A nanobody against a Planctomycetota phosphohistidine phosphatase

Our target is a phosphohistidine phosphatase from Planctomycetota, possibly one domain of it: MELFVIRHAKAADRDPEQWPDDSLRPLTREGAREFERVARRVGKWRPGVDMVLSSGWLRAWDTARILQAHAGWPKPARTKLLEGSDAGSVAAIAAFIAEQPVVARIAIVGHEPVLGHLVSALVSSNSGLRLDLRKGSVAWLRGAPGAMELCGLLVPAMLRTR

We start from this nanobody: QVQLVESGGGVVQAGGSLRLSCAASGSLSDLDMAAWYRQAPGNVRRLVAAIFSEDGTTNYEDSVRGRFTISRDNAENTVSLQMNSLKPEDTAIYYCNVFYLYSSSSPILSSWGQGTQVTVSS

Here is the predicted structure of the unmutated complex.
Amino acid sequence: MELFVIRHAKAADRDPEQWPDDSLRPLTREGAREFERVARRVGKWRPGVDMVLSSGWLRAWDTARILQAHAGWPKPARTKLLEGSDAGSVAAIAAFIAEQPVVARIAIVGHEPVLGHLVSALVSSNSGLRLDLRKGSVAWLRGAPGAMELCGLLVPAMLRTR
Amino acid sequence: QVQLVESGGGVVQAGGSLRLSCAASGSLSDLDMAAWYRQAPGNVRRLVAAIFSEDGTTNYEDSVRGRFTISRDNAENTVSLQMNSLKPEDTAIYYCNVFYLYSSSSPILSSWGQGTQVTVSS
């Protein structure tokens, strides 16, 4: 299988007065523009995925919509599976991935630290790989869950224009 | 499908230089971009430098800017990292990552090598 593990793009700073419900905290205009560049590159490398799943939190959801618009990927679906922030979330996401067809090509959009821990759970234990995904980063994995390989890591800083 | 081999690592004194090389088993003609990452023991893998095939544009992590130079040699099928003015903080395993444009007839997935150890002693 192929799995794209994607952390939402740069969002506005936490502000309990402006966003008492933190799930409504939006992407910055700069974060959205930066992620459009990421999405266009990913679309050139892998134009087709079978499904895009996202946290329903606005910053993740809008990141997934940018993938639809600029990578040409399928319309995203919301899932509460990607909204959690604890160790139970990592195990639940890993179990879901393990239930998918071996030929599936899946993108997930979510939050740290869960995504970094998920990548560690999905890759071979002897890989030595450790990740904390920067906002707007894409980790591209291939193989069977528990023995996946990291094919590529795209960080927004790679695409910065001067 | 494409195998990558990093080489050129070793032990060097602070202030010294090393040149890392990343050799591909296949052609780099369809390469869109390449990057070097590094991972120190117990730390996360982080970007060092990237190069675009289209125009040779480069980007560097701030701590290496002006000391490291990423380059590409299509004739040799290699991506290189020239590392000058090395510091103990540069001690890590260095990994090459390459990204290909999609081809429906013979898709080439992105690839990583095994890494090469760089150790900078004071």
């Amino acid at each position: 299988m192929e799995l794209f593990v994607i952390r939402h793009a740069k969002a506005a700073d936490r502000d309990p007065e402006q966003w008492p419900d933190d799930s409504l905290r939006p992407l910055t205009r700069e974060g959205a523009r930066e992620f459009e560049r990421v999405a266009r590159r990913v679309g050139k490398w892998r134009p087709g995925v079978d499904m895009v799943l996202s946290s329903g939190w606005l910053r993740a959801w809008d990141t997934a919509r940018i993938l639809q618009a600029h990578a040409g990927w399928p319309k995203p679906a919301r899932t509460k599976l990607l909204e959690g922030s604890d160790a139970g979330s990592v195990a639940a996401i890993a179990a879901f991935i393990a239930e998918q067809p071996v030929v599936a090509r899946i993108a997930i959009v979510g939050h740290e630290p869960v995504l970094g821990h998920l990548v560690s759970a999905l890759v071979s234990s002897n890989s030595g790989l450790r990740l904390d995904l920067r906002k707007g980063s894409v980790a591209w994995l291939r193989g069977a869950p528990g023995a996946m390989e990291l094919c590529g890591l795209l960080v927004p800083a790679m695409l910065r224009t001067r | 499908q494409v195998q990558l081999v990093e080489s050129g690592g070793g032990v060097v004194q602070a202030g010294g230089s090393l040149r890392l090389s990343c050799a591909a088993s296949g052609s780099l003609s369809d390469l869109d971009m390449a990057a070097w990452y590094r991972q120190a023991p117990g730390n996360v893998r982080r970007l060092v430098a990237a190069i675009f095939s289209e125009d040779g544009t480069t980007n560097y992590e701030d701590s290496v800017r002006g000391r490291f130079t990423i380059s590409r040699d299509n004739a040799e099928n290699t991506v290189s990292l020239q590392m000058n003015s090395l510091k103990p903080e540069d001690t890590a395993i260095y990994y090459c990552n390459v990204f290909y444009l999609y081809s429906s007839s013979s898709p080439i997935l992105s690839s990583w090598g095994q890494g090469t150890q760089v150790t900078v002693s004071s």

Residues are numbered sequentially along each chain, without an antibody numbering scheme. Every structure and every verdict on binding here comes from computation, not experiment.

The site spans the target's helical R41, K44 and W45, a strand from L150 to L153, the stretch from V155 to R160, and a loop from G128 to R134, with W140 and R142 alongside. The nanobody's CDR1 meets the R41 helix, CDR2 covers M158, CDR3 reaches the strand and K44, and the framework lies along the loop. Swaps always refer to the binder, and each trial is compared with the working design, the best so far.

Trial 1. Y102M is expected to be a much weaker binder. In CDR3, Y102 rests against the target's P47 and makes a backbone hydrogen bond to K44. With methionine, the complex cannot be modelled reliably. A flexible chain may be a poor substitute for a flat ring against proline.

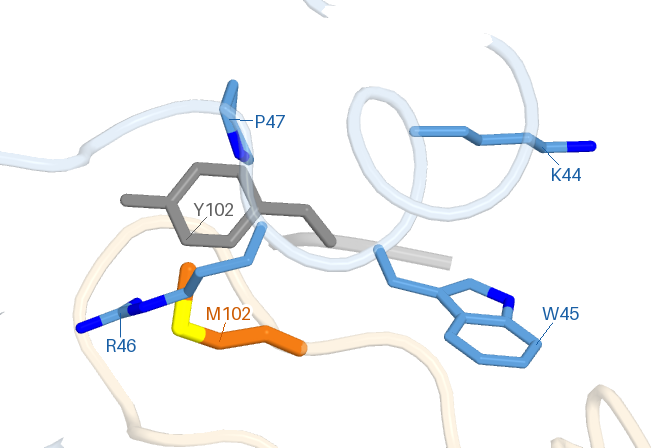
Y102M beside the target's K44, W45, R46 and P47, with the old side chain gray, the new one orange and target residues blue. Dashes in these pictures mark polar contacts in a single prediction; the description keeps to bonds found in a majority of the models.

Trial 2. L101D comes out behind in the prediction. The CDR3 leucine leans on the target's K44; aspartate keeps that contact and adds a salt bridge, and the binder's D32 gains one to K44 too. However, the binder's N97, F99 and W112 all lose touch with the target's L153. Those losses may outweigh the charge pairing.

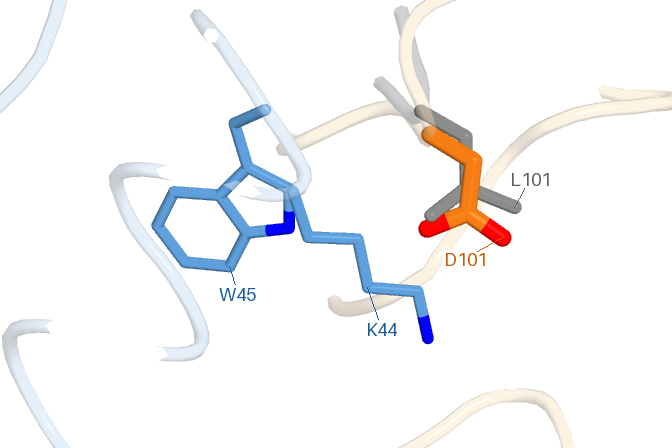
L101D with the target's K44 and W45.

Trial 3. Y102L/S111A is strongly disfavored by the calculation. The binder's Y102 had held the target's K44 and P47, while S111 only grazed C151. Neither replacement settles against the target. Contacts appear elsewhere, including the binder's F99 with the target's W140, but the same hold on L153 slips again, suggesting that CDR3 has shifted.

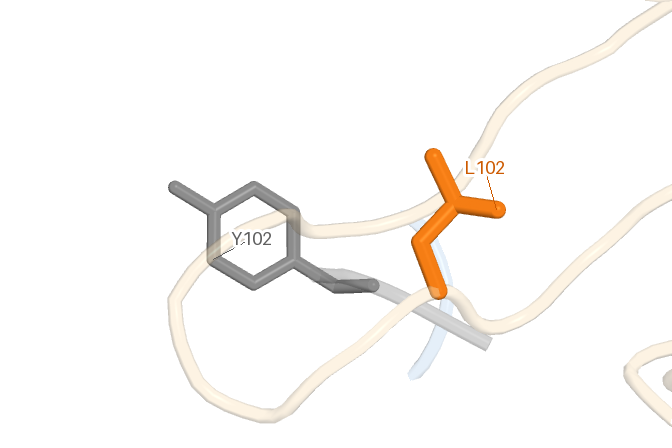
Y102L, with the old binder laid onto the new pose and no target residue near enough to draw.

Trial 4. D32Y/L109F/S111G comes out far behind, with no dependable predicted arrangement. In CDR1, D32 had paired with the target's R41 and hydrogen-bonded to W45; in CDR3, L109 lay against W140 and R142. Tyrosine cannot keep the salt bridge, a plausible cost, though the three swaps cannot be separated.

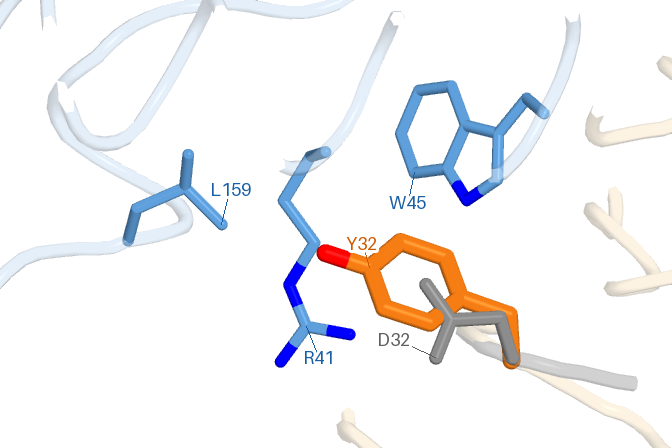
D32Y laid onto the earlier pose, near the target's R41, W45 and L159.

Trial 5. For N97R/Y102F, we expect a far weaker binder. N97 in CDR3 had hydrogen-bonded to the target's backbone at C151 and L153, and the variant's placement is now uncertain. Arginine may be too long for that spot, although removing the hydroxyl of Y102 could also matter.

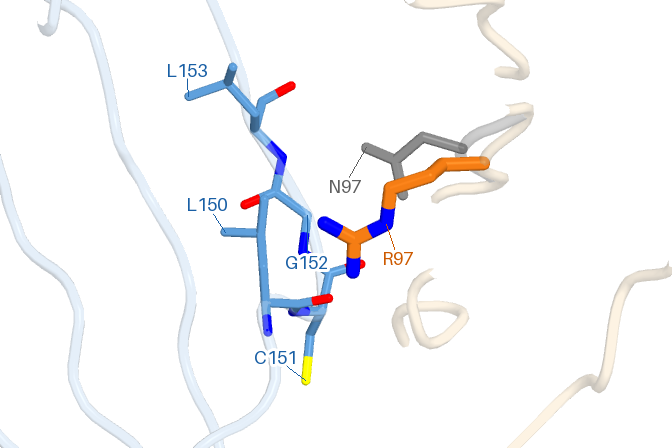
N97R laid onto the earlier pose, beside the target's L150 to L153.

Trial 6. The calculation heavily disfavors F99L/S111A. The binder's F99 had spanned the target's W45, G152 and L153, whereas S111 was peripheral. Leucine keeps the hydrophobic character but changes the shape. That might matter, but without a trustworthy model we cannot assign the loss to either swap.

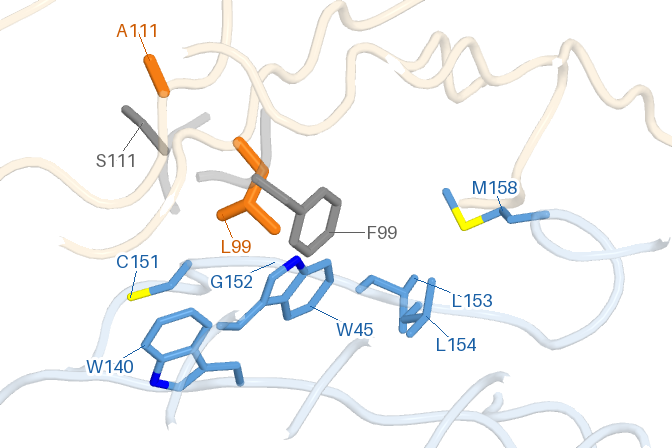
F99L/S111A with target residues including W45, W140, C151 and L153.

Trial 7. A50E/Y100T falls far behind in the prediction and finds no convincing fit. A50 in CDR2 sat against the target's M158, and Y100 in CDR3 just brushed W45. Pressing a larger, charged side chain against methionine is a likely problem, though Y100T may contribute.

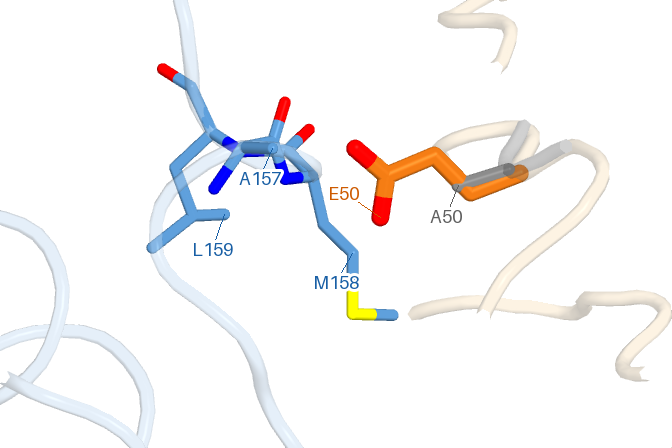
A50E laid onto the earlier pose, near the target's A157, M158 and L159.

Trial 8. Y100F/S111I is also expected to be a much weaker binder, and its docking is unreliable. The original residues made only glancing contact with the target's W45 and C151, respectively. Such light contacts do not explain so large a drop.

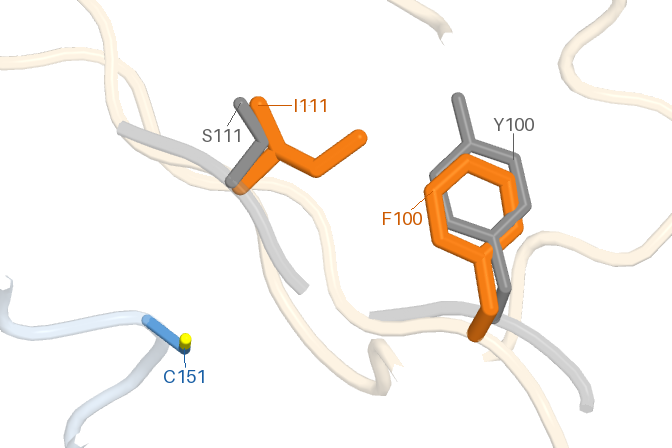
S111I and Y100F laid onto the earlier pose, with the target's C151.

Trial 9. L109V comes out about level in the prediction. The shorter side chain gives up the target's W140 and R142 and touches C151 instead, so leucine's particular contacts seem dispensable. We keep the starting sequence as the working design.

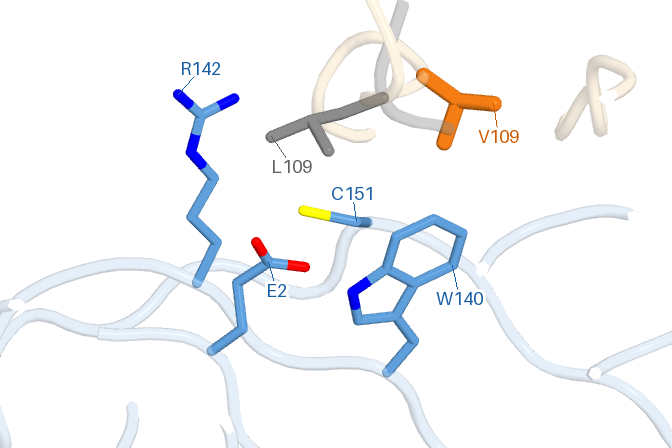
L109V among the target's E2, W140, R142 and C151.

Trial 10. Y102W/L109I/S111F is sharply disfavored by the calculation, leaving no credible complex. It enlarges the ring beside the target's P47, reshapes the contact with W140 and R142, and adds bulk near C151. Crowding is possible, but no single swap can be blamed.

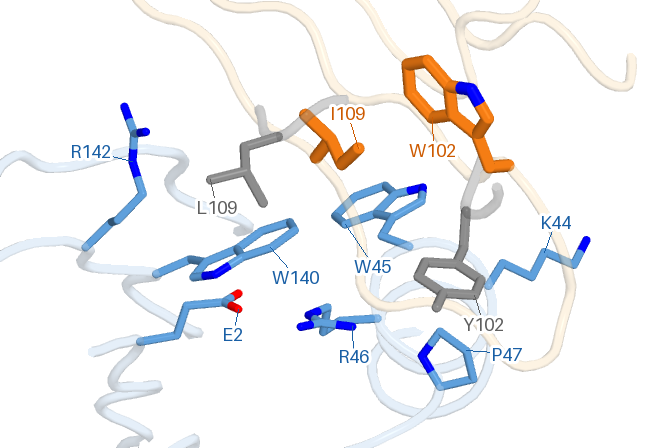
L109I and Y102W laid onto the earlier pose, with target residues including K44, P47, W140 and R142.

Trial 11. F99T is expected to be a far weaker binder. The ring that covered the target's W45, G152 and L153 becomes small and polar, and the model no longer places the nanobody with confidence. Since this swap stands alone, we can infer that threonine offers too little hydrophobic surface here.

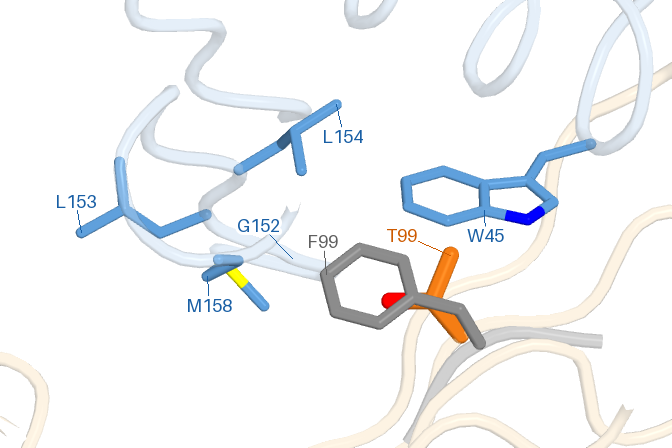
F99T laid onto the earlier pose, near the target's W45, G152, L153 and M158.

Trial 12. M33R/L101D/Y102W lands far behind in the prediction, with its binding geometry unresolved. M33 in CDR1 had nestled against the target's W45 and M158, an awkward place to bury arginine's charge. The residues facing K44 and P47 change as well, so the cause may be shared.

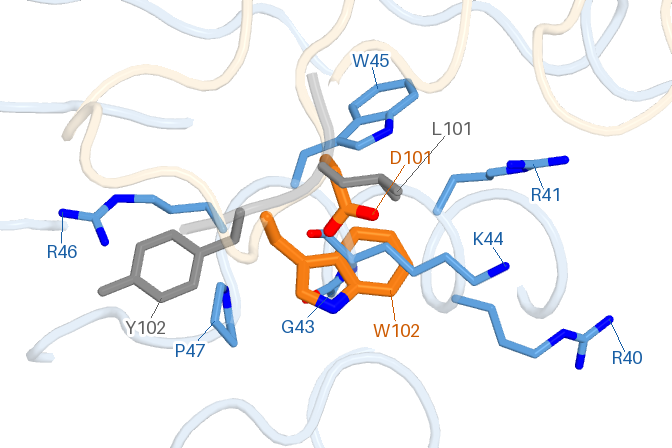
Y102W and L101D laid onto the earlier pose, with target residues including R41, K44, W45 and P47.

Trial 13. S29F/F99I/S106G is favored by the calculation and becomes the working design. Isoleucine retains the target's W45 but releases G152 and L153; positions 29 and 106 make no lasting contact before or after. The binder's E54, E61 and D62 gain salt bridges to the target's K44, R134 and R160, respectively. Meanwhile, Y102 loses its contacts and N97 its bond to L153, so neither is indispensable. The interface appears to resettle toward charge pairing, though no one swap earns the credit.

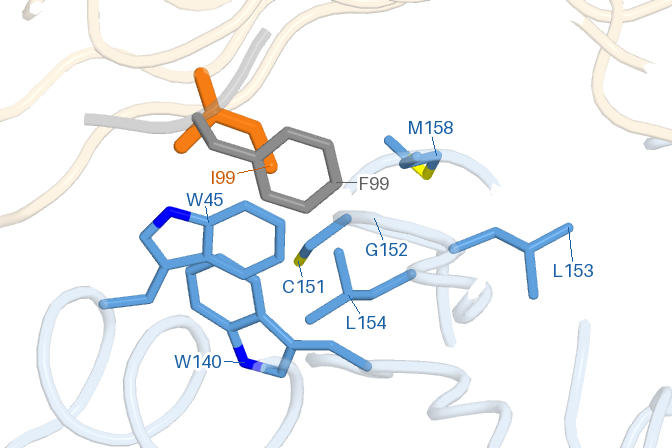
F99I with target residues including W45, G152, L153 and M158.

Trial 14. D30S/L109D comes out ahead in the prediction, and we carry both swaps forward. L109 had by now drifted off the target, and aspartate there forms a salt bridge with the target's R142. The binder's I108 trades W140 for K44 and a backbone hydrogen bond to R46, while E61 loses R134. The new charge pair is a plausible reason for the gain, although D30S, off the interface throughout, could help indirectly.

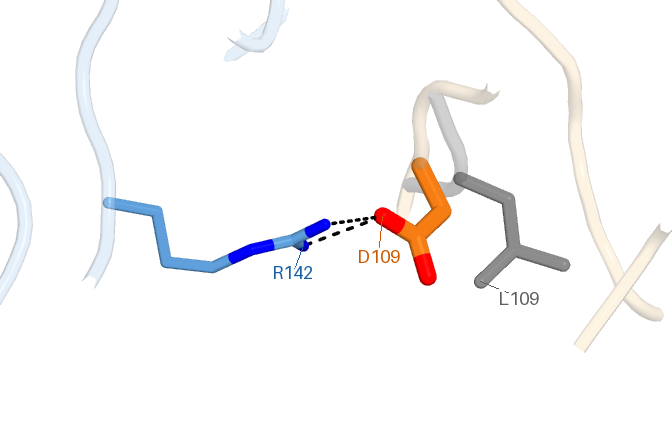
L109D with the target's R142.

Trial 15. We expect D32G/F52V/S110Y to be a much weaker binder, and no reliable complex emerges. The binder's D32 had paired with the target's R41 and K44, F52 had covered R41, M158 and L159, and S110 had hydrogen-bonded to the C151 backbone. Stripping charge, shrinking the ring and enlarging the serine could each do harm.

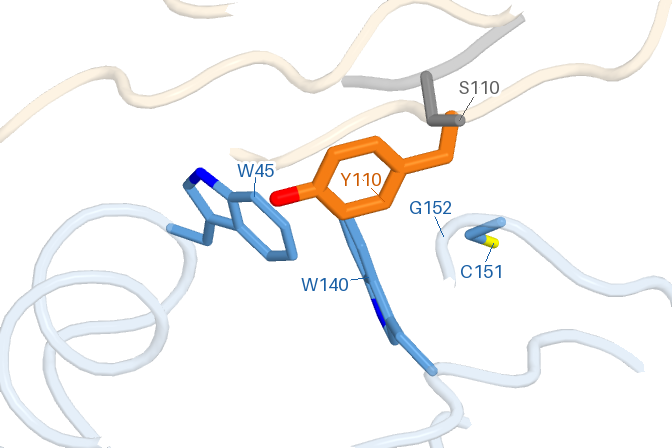
S110Y laid onto the earlier pose, near the target's W45, W140, C151 and G152.

Trial 16. D32A/N59D/I108E is strongly disfavored by the calculation, and its position on the target is doubtful. Alanine cannot make D32's salt bridges. Aspartate puts a charge where N59 in CDR2 bonded to the target's backbone at M158 and R160, and glutamate replaces a hydrophobic contact with K44 and W45. Acids probably need a suitable partner, even on this basic surface.

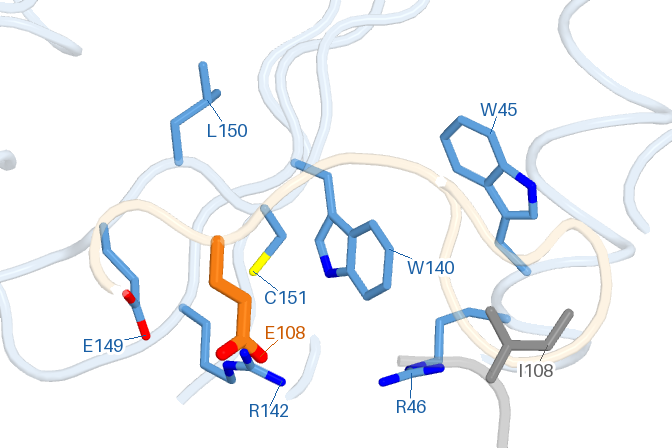
I108E laid onto the earlier pose, with target residues including W45, R46, W140 and R142.

Trial 17. L101D, tried on the current working design, comes out ahead in the prediction and is kept. Neither leucine nor aspartate now holds a contact with the target, so the contacts do not explain the gain. The same swap lost ground in trial 2: its effect depends on the surrounding sequence.

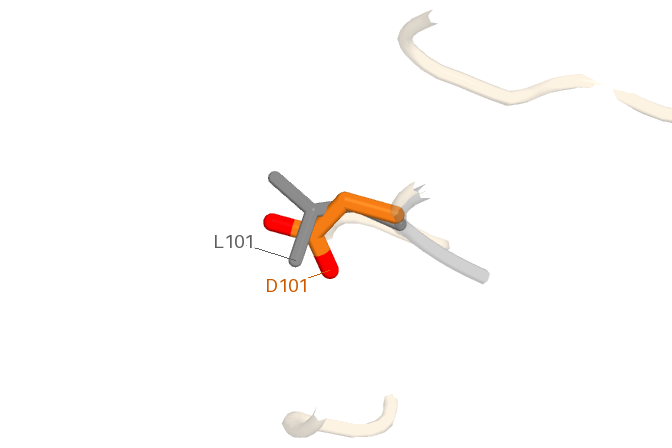
L101D, with no target residue close enough to draw.

The best design overall carries S29F/D30S/F99I/L101D/S106G/L109D. It is expected to be a much stronger binder than the start, with a confidently modelled interface: QVQLVESGGGVVQAGGSLRLSCAASGSLFSLDMAAWYRQAPGNVRRLVAAIFSEDGTTNYEDSVRGRFTISRDNAENTVSLQMNSLKPEDTAIYYCNVIYDYSSSGPIDSSWGQGTQVTVSS

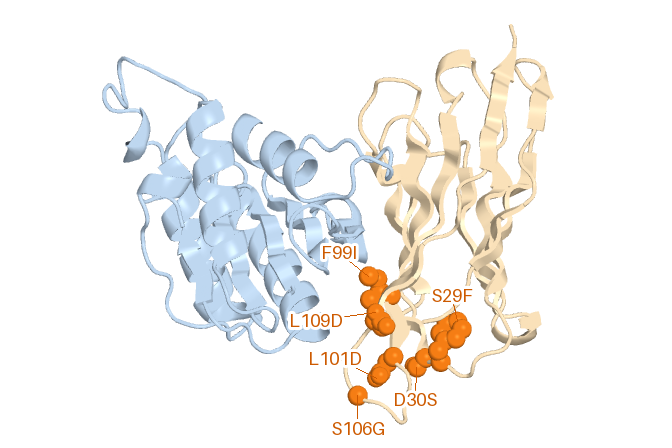
The final complex, with the target pale blue, the binder pale orange and the side chains changed from the start as orange spheres.

So what does this target want? The predictions favor a hydrophobic center: the binder's M33, I99 and I108 against the target's W45, and M33, L47, A50 and F52 around M158. They favor neutral hydrogen-bonding groups along its exposed backbone, with the binder's Y37, N97, S110 and W112 on the L150 to L153 strand, N59 at M158 and R160, and Q39 and R45 on the G128 loop. Around the edge, they favor acids facing basic target residues: D32 with R41 and K44, E54 with R41, D62 with R160, and D109 with R142.

The predictions argue against threonine at binder position 99 and, less cleanly because swaps came together, against removing D32 or putting charges into the hydrophobic center. Every variant that changed Y102 or S111 fared poorly, although neither anchors the final interface. And a new salt bridge is not enough by itself: check what the rest of the interface gives up to make it.